Editing a nanobody against a HicB family antitoxin

The target was a HicB family antitoxin from a type II toxin-antitoxin system of Chloroflexota, possibly a single domain of the protein. Its binding site centred on a largely nonpolar helical face with charged and polar residues at one end.

Target sequence: MMNSAVALDEAVIPVTVDYLEQDRVYKVSCPMLPGCHAWGRTLDAAIQAMPDNVRAMIAARLANGSPVPTSLAHLRADTRLVIRVVPA

Starting nanobody: DVQLVESGGGLVQAGGSLGLSCAASGTIYRRNAMGWYRQAPGKQREMVATSNSSGFTLYADSAKGRFTISRDNAKNTVYLQMNSLKPEDTAVYYCNYIRIIGILELEQYWGQGTQVTVSS

Backbone model:
């Protein structure tokens, strides 16, 4: 008998989507972290890059001594980031 | 256990351009950010630009529109192209490598610095 630990600690990161017609690229943006974007030729590619980019933005703010939104300040080290597209 | 080698500093006239590079070696972590900080005499070290392997970039206001950070992921190398240089850009530029361990947990590594001097 084995008690399997399932990681249920998730943080939902809302994002908005823009399609930049001139560049033919999707831009995914996180309103909670101004300046945090991901780009991709497909929407899927942009969304898939966003968790790493969110982590990089948080790391950059921590390293620079800049504030991190309180909704994100309580996350555990192993929290999984789930991207949710919200309407513009 | 991450070693950083910067290059590309020097003396340049105001309005000129200069490129910096920084190669990371040793233990390379899957989740990382690499970028540049600078410190002028009598001032605090400040972020100039940072990047990751997935297209994230972040610039200080003083760098936006003039500086471009880029990465060669295969070589674990970050570059900073500096254009339209001003005397106030004079500083020691330090390569920064951030190991991203968890969402709020990181380790930082620093290069020895390279001098950039912009003459008027």
């Amino acid at each position: 008998m084995m008690n399997s630990a399932v990681a249920l600690d998730e943080a939902v990161i809302p994002v908005t989507v823009d399609y930049l017609e001139q560049d033919r690229v999707y831009k995914v943006s996180c309103p909670m972290l101004p300046g945090c974007h991901a780009w991709g030729r497909t929407l899927d590619a942009a969304i898939q890059a966003m968790p790493d980019n969110v982590r990089a933005m948080i790391a950059a703010r921590l390293a620079n001594g800049s504030p991190v939104p309180t909704s994100l300040a309580h996350l555990r080290a192993d929290t999984r980031l789930v991207i949710r597209v919200v309407p513009a | 256990d991450v070693q950083l080698v910067e290059s590309g500093g020097g003396l340049v006239q105001a309005g000129g351009s200069l490129g910096l590079s920084c190669a990371a070696s040793g233990t390379i972590y899957r989740r990382n950010a690499m970028g540049w900080y600078r410190q002028a005499p009598g001032k605090q070290r400040e972020m100039v630009a940072t990047s990751n392997s997935s297209g994230f970039t972040l610039y200080a206001d003083s760098a936006k529109g003039r500086f471009t950070i880029s990465r060669d992921n295969a070589k674990n190398t970050v570059y900073l192209q500096m254009n339209s240089l001003k005397p106030e850009d004079t500083a020691v530029y330090y390569c920064n490598y951030i190991r991203i361990i968890g969402i709020l947990e990181l380790e930082q590594y620093w290069g020895q610095g390279t001098q950039v001097t912009v003459s008027s």

Residues are numbered sequentially along each chain, not by an antibody scheme. At the start, the binder's Arg31 in CDR1 formed a salt bridge with target Asp52. In CDR2, Asn52 made hydrogen bonds while Phe56 and Leu58 lay against target Met57. CDR3 covered the target from Arg55 to Ala63 and reached Ala73, Leu75 and Leu81.

Every structure and binding effect described here was computed, not measured. Each round edited the binder's best design so far, called the baseline. Edits came in pairs, so their separate effects could only be inferred.

1. Serine in place of both Gly102 and Leu104 in CDR3 was predicted to impair binding. Ser102 settled against target Ala77, but Ser104 only grazed Leu62 and Leu75, whereas the leucine had packed on Leu62 and Ala73. The lost nonpolar contact probably outweighed the gain.

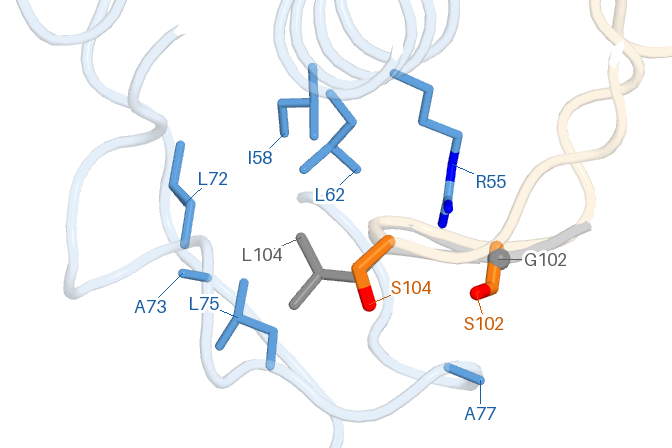
Serines at 102 and 104 near target Leu62, Ala73 and Ala77, with old side chains gray, new ones orange and target residues blue. Dashes in these pictures mark polar contacts in a single prediction; the discussion ignores those that don't recur across predictions.

2. Tyrosine in place of both Asn52 and Ser54 in CDR2 was predicted to impair binding severely, leaving no reliable pose. Asn52 had hydrogen-bonded to target Asn53 and the backbone of Asp52, and Ser54 had skimmed the same area. The rings may have been too bulky there.

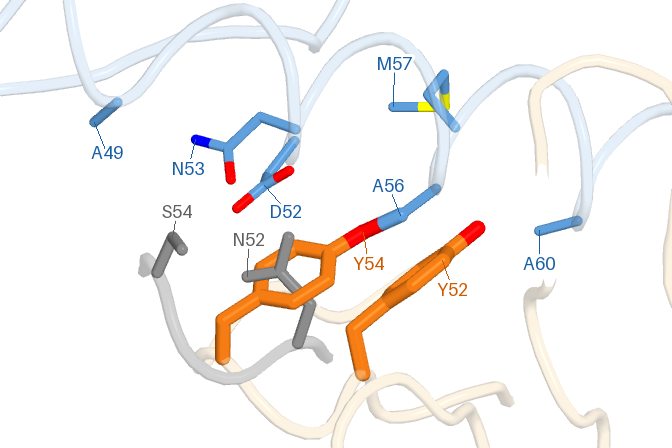
Tyrosines at 52 and 54 near target Asp52, Asn53 and Ala56.

3. A large predicted impairment followed phenylalanine in place of Ala33 and valine in place of Leu106. The complex could not be modelled with confidence. Ala33 in CDR1 had made no steady contact, while Leu106 in CDR3 had covered target Ala59 and Leu62. Crowding by the ring or valine's shorter reach could have been responsible.

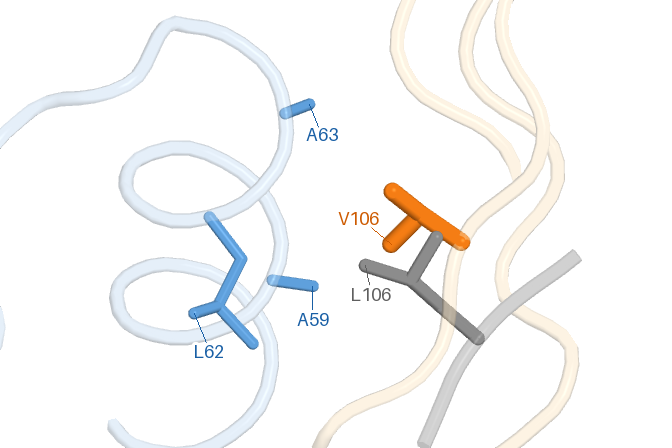
Valine at 106 near target Ala59, Leu62 and Ala63.

4. With serine in place of Ile98 and alanine in place of Leu104, binding was predicted to be greatly impaired. No dependable pose emerged. Ile98 had only brushed target Ala59 and Ala63, but shrinking both side chains stripped nonpolar bulk from CDR3, including the leucine that met target Leu62 and Ala73.

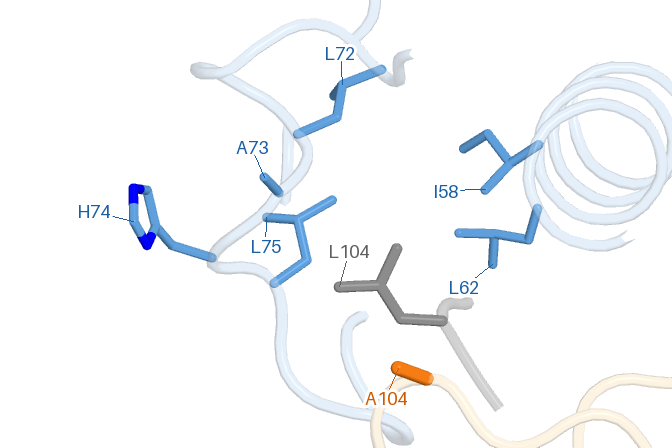
Alanine at 104, overlaid on the baseline pose, near target Leu62 and Ala73.

5. Leucine in place of Ile103 and asparagine in place of Leu106 were predicted to impair binding. Leu103 kept target Ile58 and Leu75 but traded Leu81 for Leu72. Polar Asn106 hardly reached target Ala59 and Leu62, a surface offering it little hydrogen bonding. New packing of the binder's Ile98 on Ala59 apparently did not compensate.

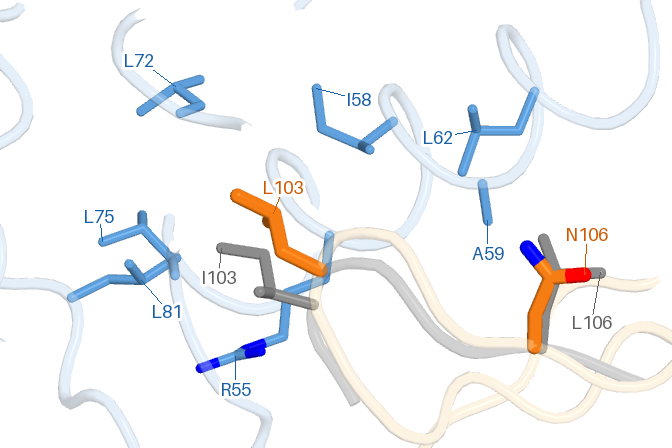
Leucine at 103 and asparagine at 106 near target Ile58, Leu62 and Leu75.

6. Leucine in place of Phe56, with valine in place of Ile103, was predicted to impair binding sharply, and the pose became uncertain. Phe56 had spread over target Asn53, Ala56 and Met57, and Ile103 over Ile58, Leu75 and Leu81. Both replacements were hydrophobic but smaller, suggesting that size mattered too.

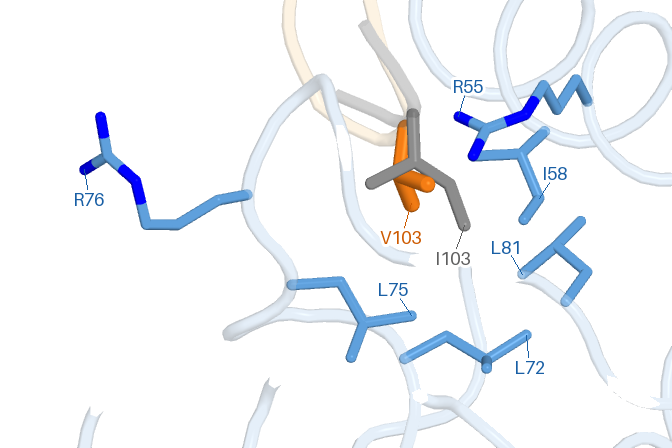
Valine at 103 near target Ile58, Leu75 and Leu81.

7. Serine in place of Phe56 and aspartate in place of Leu58 brought a severe predicted impairment, with no credible pose. Both original residues had rested on target Met57, whose nonpolar side chain would poorly repay the cost of burying a hydroxyl or a charge.

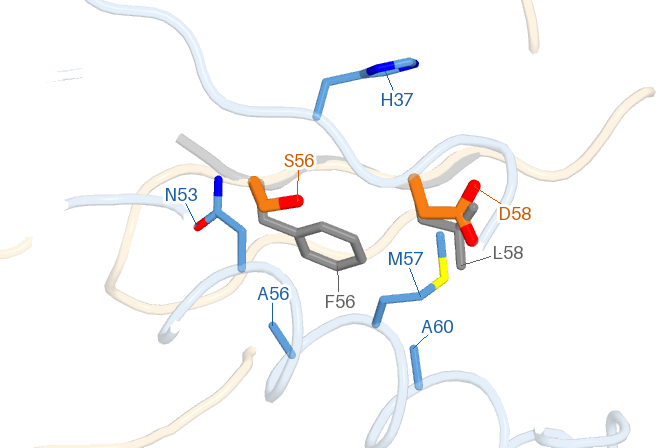
Serine at 56 and aspartate at 58, overlaid on the baseline pose, near target Met57.

8. Aspartate in place of Asn52, with isoleucine in place of Leu58, was predicted to impair binding heavily. The binder could not be placed reliably. Isoleucine preserved the nonpolar character needed beside target Met57. Aspartate, however, lacked asparagine's hydrogen-bond donor and brought negative charge near the target's own Asp52, making it the likelier cause.

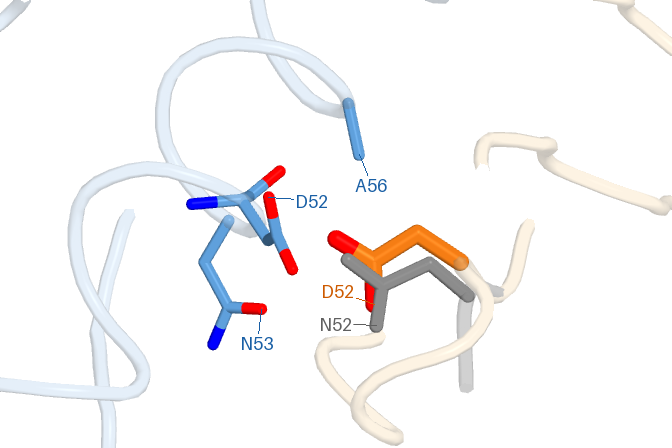
Aspartate at 52, overlaid on the baseline pose, near target Asp52 and Asn53.

9. For phenylalanine in place of Asn52 and tryptophan in place of Ile103, the prediction was greatly impaired binding and no settled pose. Phenylalanine could not make the asparagine's side-chain hydrogen bonds, and tryptophan may have overfilled the space among target Ile58, Leu75 and Leu81.

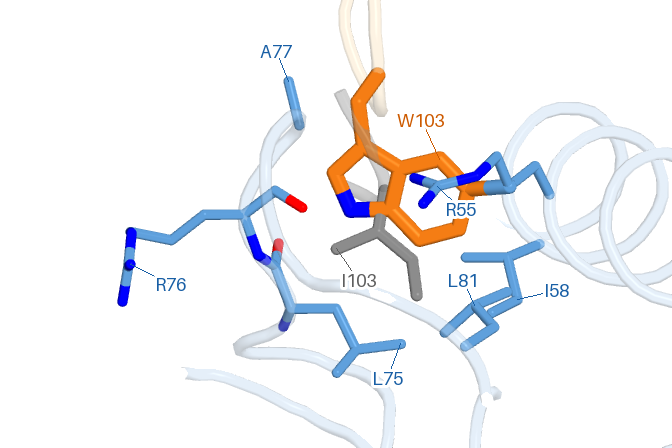
Tryptophan at 103 near target Ile58, Leu75 and Leu81.

10. Valine in place of Ile98 and tyrosine in place of Leu104 were predicted to impair binding severely. The pose was again unreliable. Valine trimmed a marginal contact, while tyrosine put a rigid ring where leucine had met target Leu62 and Ala73. With rounds 1 and 4, this suggested that position 104 suited a medium aliphatic side chain.

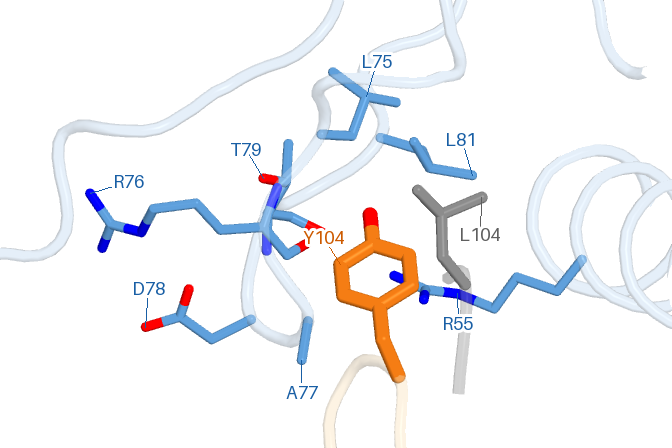
Tyrosine at 104, overlaid on the baseline pose, near target Arg55, Leu75 and Ala77.

11. Isoleucine in place of both Leu58 and Leu106 was predicted to improve binding, and this became the baseline. The binder's Ile58 stayed on target Met57, and Ile106 added Ala63 to Ala59 and Leu62. Elsewhere, Phe56 gained target Cys36 and His37, and the backbone of framework Met47 hydrogen-bonded to target Asn64. This broader fit seemingly outweighed the loss of Asn52's hydrogen bond to the target backbone and Leu104's contact with target Leu62. The result also pointed to the aspartate as the problem in round 8.

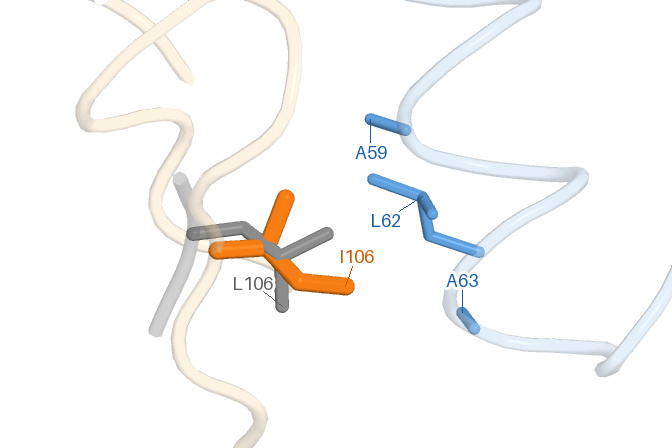
Isoleucine at 106 near target Ala59, Leu62 and Ala63.

12. Alanine in place of both Thr57 and Gly102 gave a predicted improvement in binding, and both were carried forward. Position 57 in CDR2 made no steady contact before or after. Ala102 packed on target Ala77, which glycine had only grazed. Its methyl group plausibly filled a small gap and may have stiffened the loop.

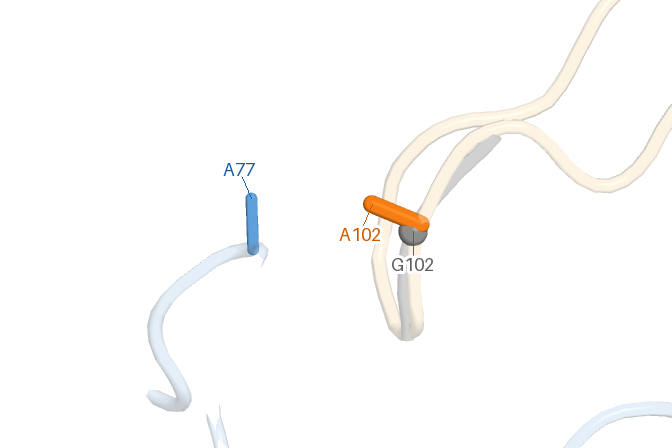
Alanine at 102 beside target Ala77.

13. With arginine in place of Asn52 and isoleucine in place of Ala57, binding was predicted to be badly impaired, and no trustworthy pose remained. Position 57 had lain clear of the target. Arginine was probably too long to reproduce Asn52's hydrogen bond to target Asn53 and its fit against Ala56.

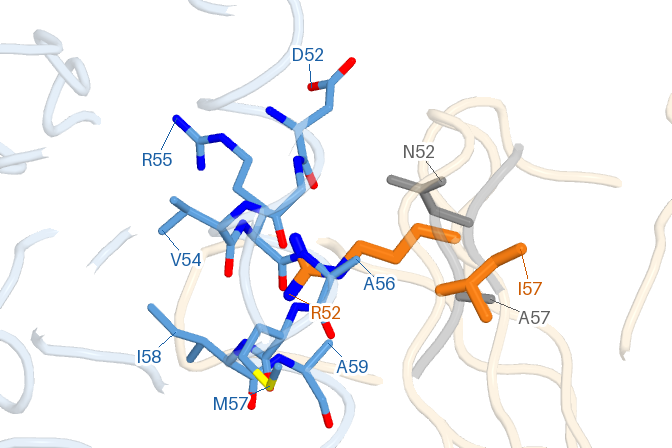
Arginine at 52 and isoleucine at 57, overlaid on the baseline pose, with target Asp52, Asn53 and Ala56.

14. Leucine in place of Ala33 and aspartate in place of Arg99 were predicted to improve binding, giving a new baseline. Unlike alanine, Leu33 reached target Ala56, Ala59 and Ala60, although the binder's Ile98 lost contact with Ala59 and Ala63. These small alanines presumably left room for a larger nonpolar partner. Position 99 in CDR3 made no steady contact in either form, so contacts could not explain any effect of its charge reversal.

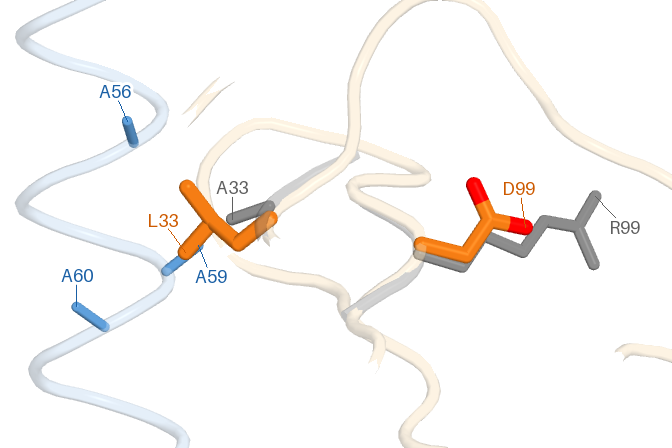
Leucine at 33 and aspartate at 99, with target Ala56, Ala59 and Ala60.

15. Tyrosine in place of Leu33, with glutamine in place of Phe56, was predicted to impair binding greatly. No convincing pose was found. Like phenylalanine in round 3, tyrosine may have crowded the target's alanines, while glutamine gave up the ring that had spanned the target from Cys36 and His37 to Met57.

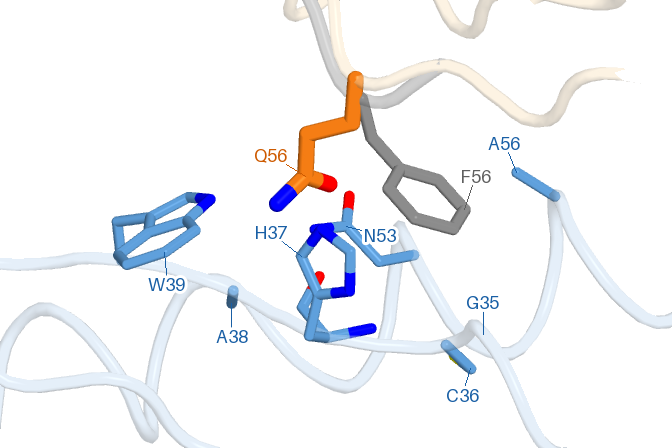
Glutamine at 56, overlaid on the baseline pose, near target Cys36, His37 and Asn53.

16. A severe predicted impairment accompanied isoleucine in place of Leu33 and leucine in place of Ile103, and the pose was doubtful. These swaps changed only branching, so shape probably mattered against the target's alanines or its Ile58, Leu75 and Leu81. Leu103 had still allowed a pose in round 5, which cast some suspicion on Ile33.

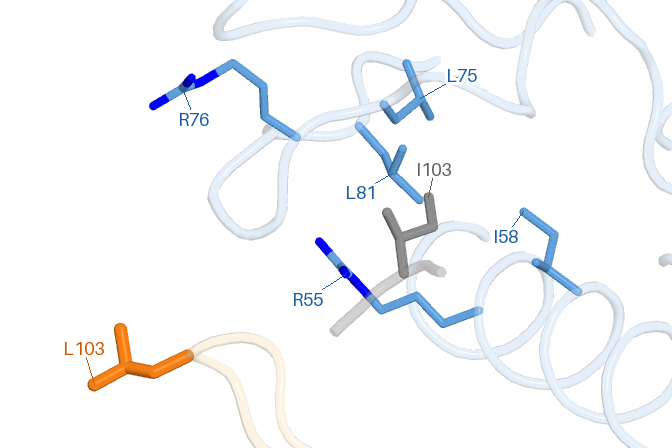
Leucine at 103 near target Ile58, Leu75 and Leu81.

17. Tyrosine in place of Arg31 and methionine in place of Ile98 were predicted to impair binding strongly. Tyr31 packed on target Asp52 without the salt bridge, and removing the like charge near target Arg55 apparently did not make up for it. Met98 gained target Ala63 and Ile103 gained Ala59, but Leu33, Ala102 and Ile103 lost target Ala59, Ala77 and Leu81, respectively.

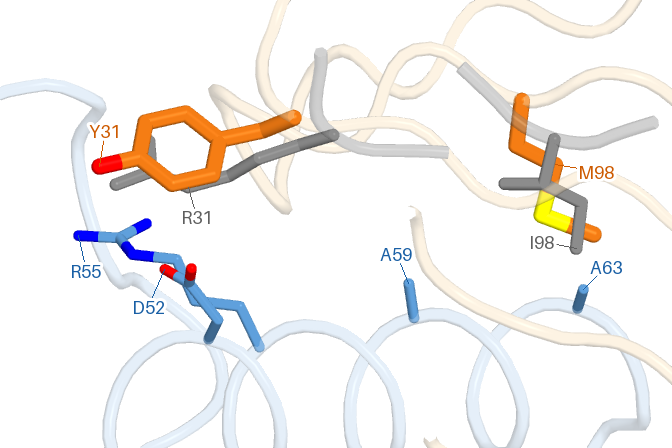
Tyrosine at 31 and methionine at 98 near target Asp52, Arg55 and Ala63.

18. Glycine in place of Arg30 and glutamine in place of Asn52 were predicted to impair binding severely, leaving the pose unresolved. In this baseline, Arg30 in CDR1 also formed a salt bridge with target Asp52, which glycine could not. Glutamine kept the amide, but its extra length may have misaligned the hydrogen bond to target Asn53.

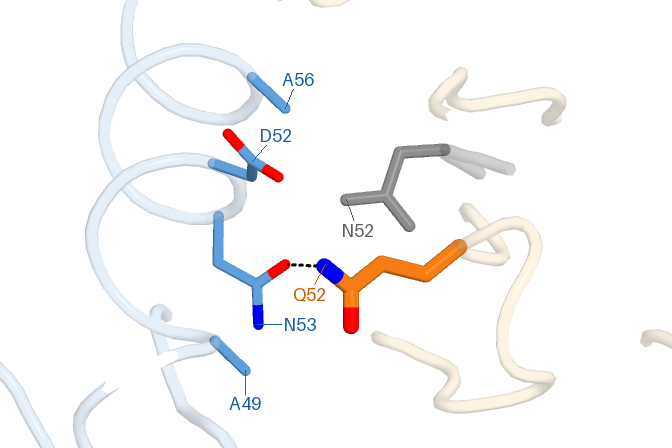
Glutamine at 52 near target Asp52, Asn53 and Ala56.

19. With tyrosine in place of Arg31 and leucine in place of Phe56, predicted binding was greatly impaired and no reliable pose survived. The pair removed a charge partner for target Asp52 and the broad ring over His37 and Met57. Each edit had appeared in an earlier unfavorable pair, though neither was tested alone.

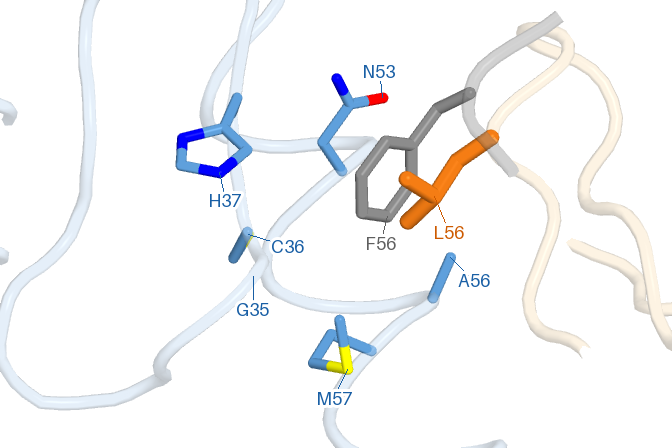
Leucine at 56 near target Cys36, His37 and Met57.

The best design was the baseline from round 14, carrying Leu33, Ala57, Ile58, Asp99, Ala102 and Ile106. It was predicted to bind far better than the start, with a confidently modelled interface.

Final nanobody: DVQLVESGGGLVQAGGSLGLSCAASGTIYRRNLMGWYRQAPGKQREMVATSNSSGFAIYADSAKGRFTISRDNAKNTVYLQMNSLKPEDTAVYYCNYIDIIAILEIEQYWGQGTQVTVSS

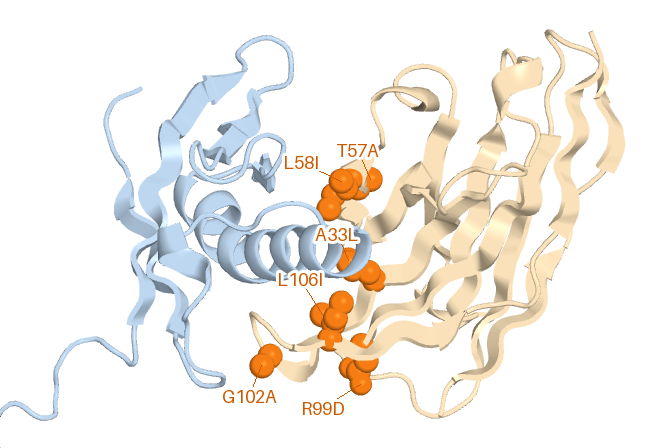
The final complex, with the target pale blue, the binder pale orange and side chains that differ from the start as orange spheres.

At the polar end of this site, the predictions favored arginines at binder positions 30 and 31 facing target Asp52, and asparagine at 52 hydrogen-bonding to target Asn53. Beside them, they favored phenylalanine at 56 and an aliphatic residue at 58 over target Met57.

Elsewhere they favored closely fitted nonpolar side chains: leucine at 33 on the target's helical alanines, isoleucine at 100 on Ala59, alanine at 102 on Ala77, isoleucine at 103 among Ile58, Leu75 and Leu81, leucine at 104 along Ala73 to Leu75, and isoleucine at 106 over Ala59, Leu62 and Ala63. Within the limits of paired edits, they argued against replacing the binder's Asn52 or Phe56, placing aromatic rings at 33, 103 or 104, and putting smaller or polar side chains at 56, 58, 103, 104 or 106.